The target is the DUF6287 domain-containing protein from Streptococcus.

Target sequence: MLKKENTSKEAIDTSKASENEKKKEEEIQKLKEQLTSLDSEVSESEKVVSKLKEETAVPKLDIEALRNNDLSSLKGTWRTASGKEFVINDSINESSEIYAIGYRDGQKVESTYELKVPKGQERPKSDTASFGIWPKGLMAGGAVLYAIPRGIVKSAGQYTDQSNTAEDRLVAGQSPSMFTEPENFYYRVKPDTSKLEEEEKNLAQLQAEREAIKTSLESKEKKKN

Starting minibinder sequence: GFDVFDLFDKYKVYLDDDPGWYVDAEKQPDGSYLVKLNWLTKPAEFYKVYFEDGEYKLKKVNQ

The predicted pose of the binder on its target:
Amino acid sequence: MLKKENTSKEAIDTSKASENEKKKEEEIQKLKEQLTSLDSEVSESEKVVSKLKEETAVPKLDIEALRNNDLSSLKGTWRTASGKEFVINDSINESSEIYAIGYRDGQKVESTYELKVPKGQERPKSDTASFGIWPKGLMAGGAVLYAIPRGIVKSAGQYTDQSNTAEDRLVAGQSPSMFTEPENFYYRVKPDTSKLEEEEKNLAQLQAEREAIKTSLESKEKKKN
Amino acid sequence: GFDVFDLFDKYKVYLDDDPGWYVDAEKQPDGSYLVKLNWLTKPAEFYKVYFEDGEYKLKKVNQ
Repeated sequence: MLKKENTSKEAIDTSKASENEKKKEEEIQKLKEQLTSLDSEVSESEKVVSKLKEETAVPKLDIEALRNNDLSSLKGTWRTASGKEFVINDSINESSEIYAIGYRDGQKVESTYELKVPKGQERPKSDTASFGIWPKGLMAGGAVLYAIPRGIVKSAGQYTDQSNTAEDRLVAGQSPSMFTEPENFYYRVKPDTSKLEEEEKNLAQLQAEREAIKTSLESKEKKKN
Repeated sequence: GFDVFDLFDKYKVYLDDDPGWYVDAEKQPDGSYLVKLNWLTKPAEFYKVYFEDGEYKLKKVNQ
């Protein structure tokens, strides 16, 4: 009676141990399948994010091209902290025209300026580009416009650039003190990135889920009997 | 008229990007133009633009 009961208890305990081992293996397999699915979702999300980054990329100022009268990198809308704008369209190389938008007593004031560029001259190498800028139809006058690329700090005599030097920017004026007036610098208006930001959050969520499953798998595989 | 930058090119008036520049012009009683080439950090230079022999010409003047 005791040996038969002990043999039955041992057979049940052995069957229970085998059942527990099978359950552990099934849990590991389920996690591996989840990981494979998440790897695929992360890969697709990465492709979406990469495409959105490309579609929302902001062109850089090309100083060498600008200094050689290719004005293409000026294209776009540029805005000051007060909301004044330069609007430069795709015809800039042909027209040399800049559309300016300002505000006076809450009223929009619109103007057209012309950029004047040096022609036929060999110019010394420079980290910036400059142009004459004046109201359309005038023979001369106006101001100087500087195009200053990100990472360049502009100085003129004792006046040092106090703008956001991490960004490409424009400034126009008749005095080197203009470089010390950060409120008068124009920064390129960037594309709406709200969809990119949303997809970046989705990717981060998927990556966090994938890391959680990897950690769980490592723990279970380490303790596997 | 004339384009002052075409005359600067023709008469080899060099326009340096640094320290920056802009141009003012004032028509004179004799029909010529006094042209001031302004620089941001160095003294301005003065030129006369005048019409002679069917074309506009440029010369540096003292001011």

All structures and binding effects described here came from computation rather than measurement.

Trial 1 made the changes D17->R and D24->L, and ranked worse than the starting design, which remained the template (the best design so far). The binder's loop residue D17 had formed salt bridges with target R67 and R123 and hydrogen bonds with S130 and Y146, while D24, in the first strand, only grazed the target. The variant could not be placed reliably. An arginine facing two arginines was a plausible cause, though the changes were not tested separately.

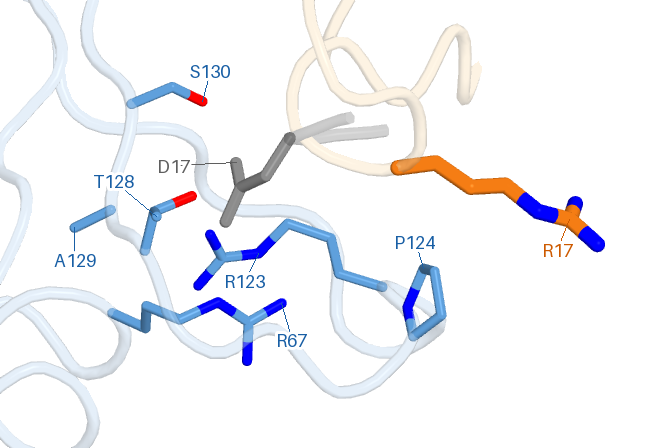
D17->R near target R67, R123 and S130, with the old side chain in gray, the new one in orange and target residues in blue. Here and below, any dashes link polar atoms that lie close in one sampled model; only those that persist from model to model count as bonds in the text.

Trial 2, with Y14->K and T41->E, was predicted to boost binding and became the template. In one binder loop, Y14 had lain along target Q121 to P124, whereas K14 only brushed Q121. In another, E41 kept the threonine's contact with target A156, gave up P176 and added a hydrogen bond to the G157 backbone. Either change could have supplied the gain, but the tyrosine's extensive contacts were evidently dispensable.

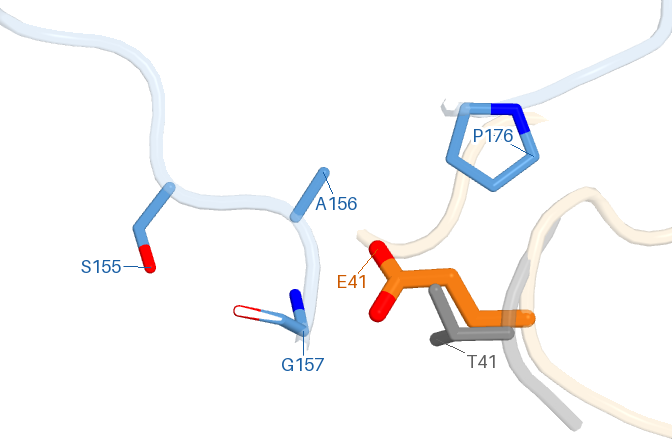
T41->E near target A156, G157 and P176.

In trial 3, L15->K decreased predicted affinity and was dropped. The leucine had rested against target P118, with its backbone hydrogen-bonded to Q121, and the lysine made no lasting contact. Binder W21 also lost P118, suggesting that the leucine supported a small hydrophobic cluster around that proline.

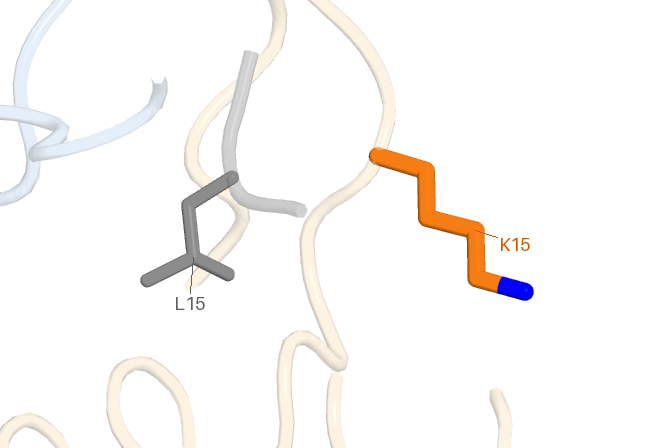
L15->K with the old binder laid onto the new pose, and no target residue close enough to be drawn.

Trial 4 tried L40->N, which ranked far worse and was discarded. From its loop, L40 had nestled against target V144, Y146, Q174, S175 and P176. With asparagine there, no dependable binding pose emerged. This largely nonpolar patch probably needed a hydrophobic partner, since burying an amide costs it its hydrogen bonds to water.

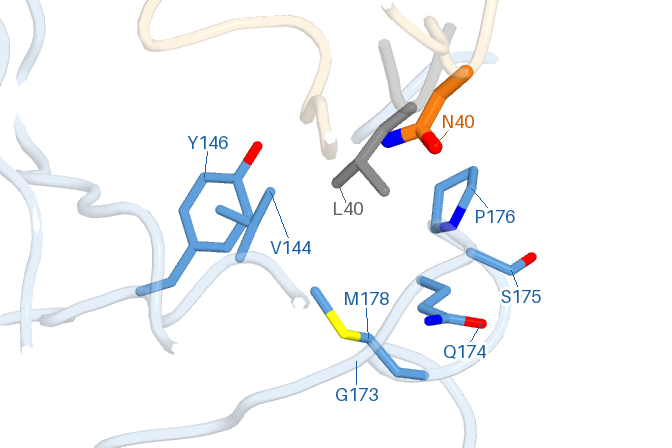
L40->N near target V144, Y146 and P176.

Trial 5 combined V4->I and F5->M in the binder's first helix, giving an expected stronger binder and a new template. Position 4 shifted from target M139 to W134, M5 retained the phenylalanine's contacts with K116 and W134, and binder F2 picked up M139. The new side chains may have fitted this hydrophobic surface better, although their contributions could not be separated.

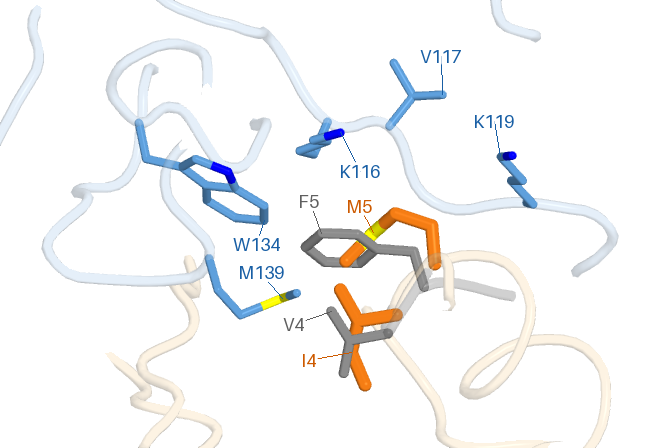
F5->M and V4->I near target K116, W134 and M139.

With A25->I in trial 6, predicted affinity increased, and the change joined the template. The alanine, in the first strand, had scarcely reached target A140. Isoleucine packed against W134 and M139 and formed a backbone-to-backbone hydrogen bond with M139. A larger, strand-favoring side chain apparently filled unused hydrophobic space and helped seat the backbone.

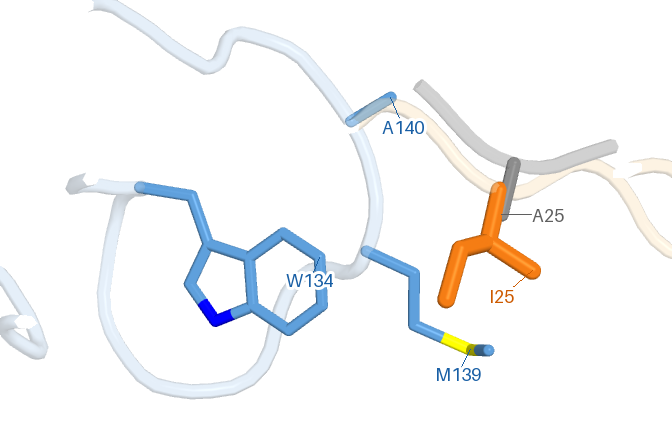
A25->I near target W134, M139 and A140.

Trial 7, D9->M, was predicted to diminish binding and was not kept. In the first helix, D9 had sat against target K119, while methionine touched P118 and Q121 instead. Binder D3 and D6 lost their salt bridges to K119, and M5 lost touch with it too. The new contacts seemingly did not make up for disturbing the acidic group around that lysine.

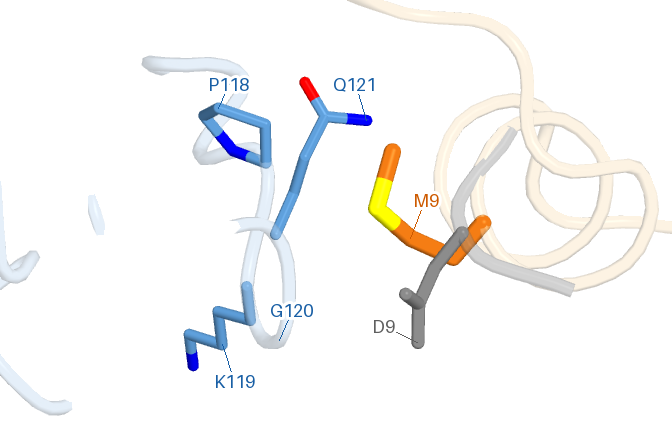
D9->M near target P118, K119 and Q121.

In trial 8, D3->Y ranked far worse, leaving the template unchanged. The aspartate, just ahead of the first helix, had formed a salt bridge with target K119, whereas tyrosine only skimmed L115 to V117. Binder M5, W21 and D24 also lost contacts, so the cost may have included a wider shift as well as the missing charge pair.

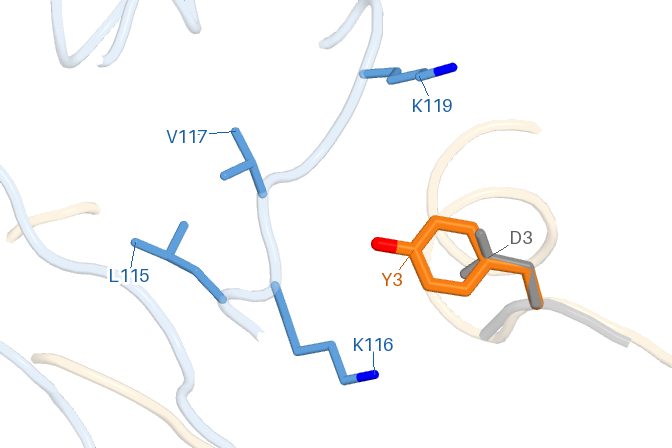
D3->Y near target L115, K116, V117 and K119.

Trial 9 paired K14->V with L15->I, produced an expected weaker binder, and was set aside. V14 gained contact with target R123. I15 still met P118 but lacked the leucine's backbone hydrogen bond to Q121, and binder D3 and M5 lost K119. Two adjacent beta-branched residues may have reshaped the loop, though neither could be blamed individually.

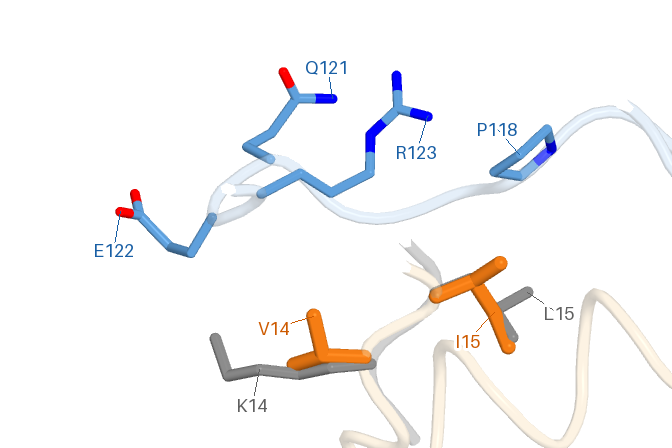
L15->I and K14->V near target P118, Q121 and R123.

Trial 10 tested D9->L, which ranked worse and was also dropped. Leucine lay against target K119 as the aspartate had, but binder M5 lost that lysine and D17 lost its packing against R67. As with methionine, removing a negative charge near K119 was a likely cost.

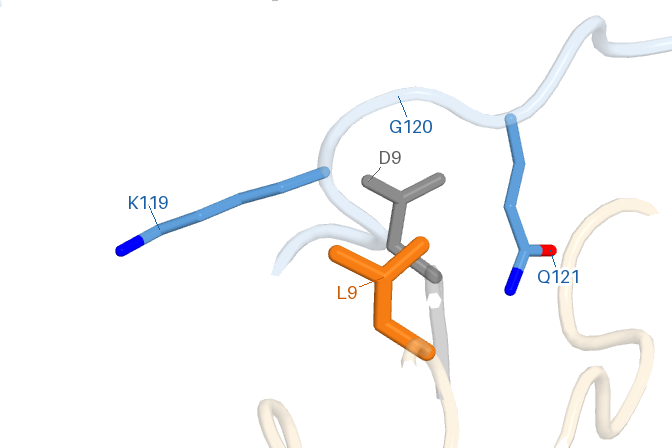
D9->L near target K119, G120 and Q121.

Predicted affinity decreased sharply with V23->K and I25->V in trial 11, so neither was carried forward. In the first strand, K23 still touched target W134, as the valine had. V25 kept the packing and backbone bond with M139 but no longer reached W134. A charge beside the tryptophan, thinner packing against it, or both could have been responsible.

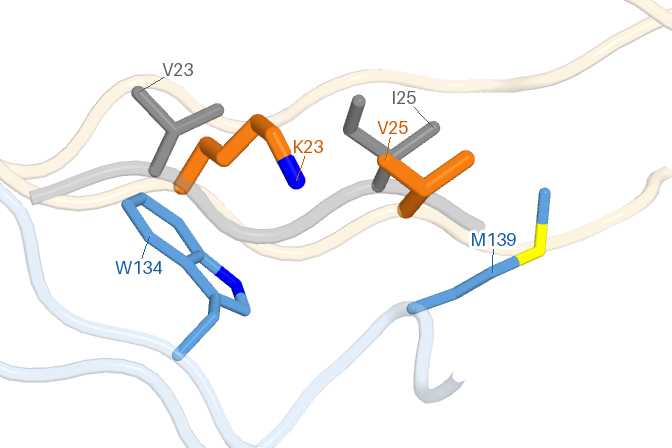
V23->K and I25->V near target W134 and M139.

Trial 12, Y22->L, ranked far worse, and the template kept its tyrosine. This first-strand residue had covered target G142, A143 and Q174, while leucine reached only the latter two. Binder D18 also lost its hydrogen bond to Y146, and Y33 lost M139. A flat ring may have suited this surface better, but the contacts only partly explained so large a drop.

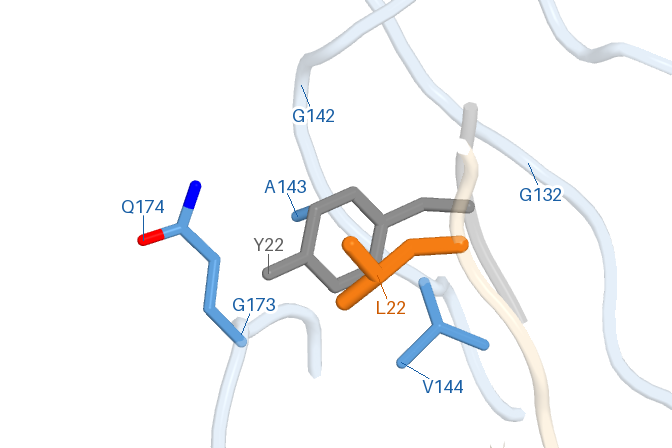
Y22->L near target G142, A143 and Q174.

In trial 13, M5->G with L40->R gave what was expected to be a much weaker binder, and both were rejected. Binder M5 had contacted target K116, V117 and K119, and L40 the patch including V144, Y146, P176 and F179. The variant had no trustworthy pose. Glycine removed a side chain and could have loosened the helix, while arginine put a charge where asparagine had already fared badly.

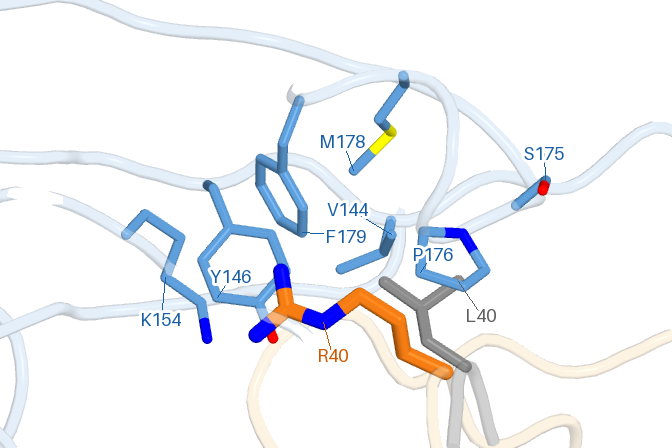
L40->R near target V144, Y146, P176 and F179, with the variant laid onto the earlier design's pose.

Trial 14 introduced D9->Q and D17->F, which together were predicted to diminish binding and were not retained. Q9 stayed against target K119, but binder D3 and M5 lost it. F17 spread over more of the target, including L66, T128 and F131, yet gave up the salt bridges to R67 and R123. Both changes removed an acid beside basic residues, which the extra packing apparently could not offset.

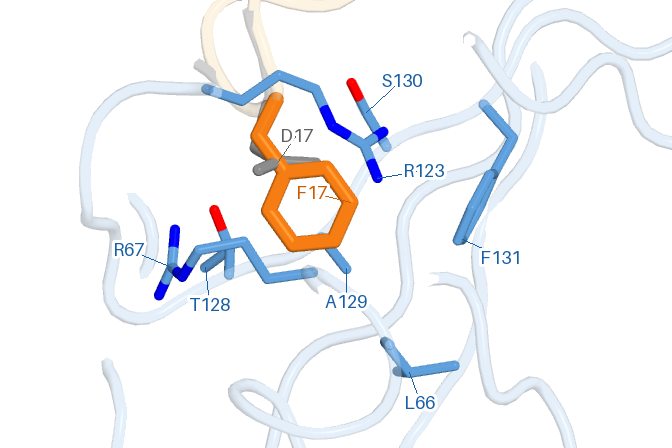
D17->F near target L66, R67, R123 and F131.

Trial 15, with D16->K and S32->T, ranked better and became the template. Loop residue D16 had rested on target P124, whereas K16 hardly touched the target, grazing only S130. Position 32, in the second strand, made no consistent contact before or after. Binder K12 gained a contact with Q121, but the contacts offered no clear explanation for the improvement.

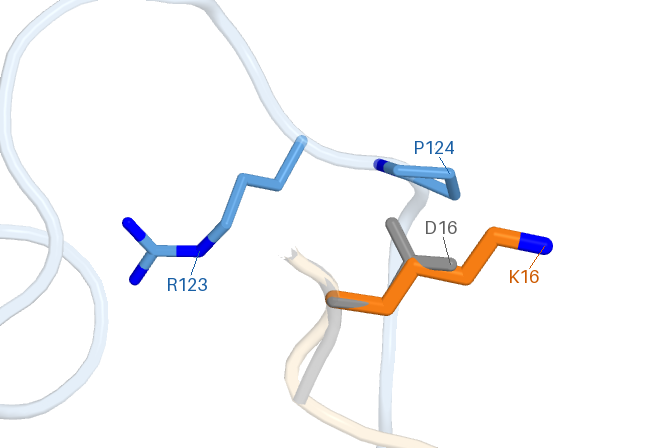
D16->K near target R123 and P124.

That design was the best overall, carrying V4->I, F5->M, Y14->K, D16->K, A25->I, S32->T and T41->E. It ranked far better than the start, and its interface was predicted with confidence.

Final sequence: GFDIMDLFDKYKVKLKDDPGWYVDIEKQPDGTYLVKLNWLEKPAEFYKVYFEDGEYKLKKVNQ

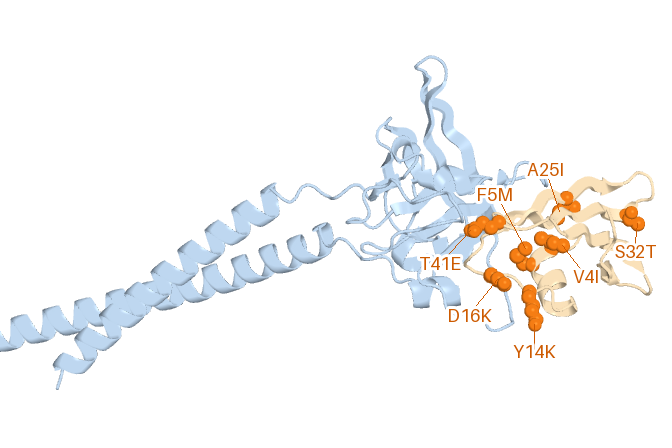
The final complex, with the target in pale blue, the binder in pale orange and side chains that differ from the start as orange spheres.

Overall, the predictions favored hydrophobic side chains on the target's nonpolar patches: binder L40 on V144, Y146 and P176, I25 by W134 and M139, L15 and W21 on P118, and M5 against K116. They preferred tyrosine to leucine at position 22, over target A143 and Q174. Around the target's basic residues they favored acids: binder D3, D6 and D9 near K119, D17 between R67 and R123, and D18 and E41 by K154. D3 was worth keeping even though its salt bridge was absent from the final model, while positions 14 and 16 accepted lysines that made little contact.

The changes to avoid, by these predictions, were polar or charged residues at 15 and 40, and replacing the acids at 3, 9 or 17, even when the replacement touched more of the target. Lysine at 23 with a smaller residue at 25 was also disfavored. The evidence for positions 5, 17 and 23 came only from paired changes, so it was less certain.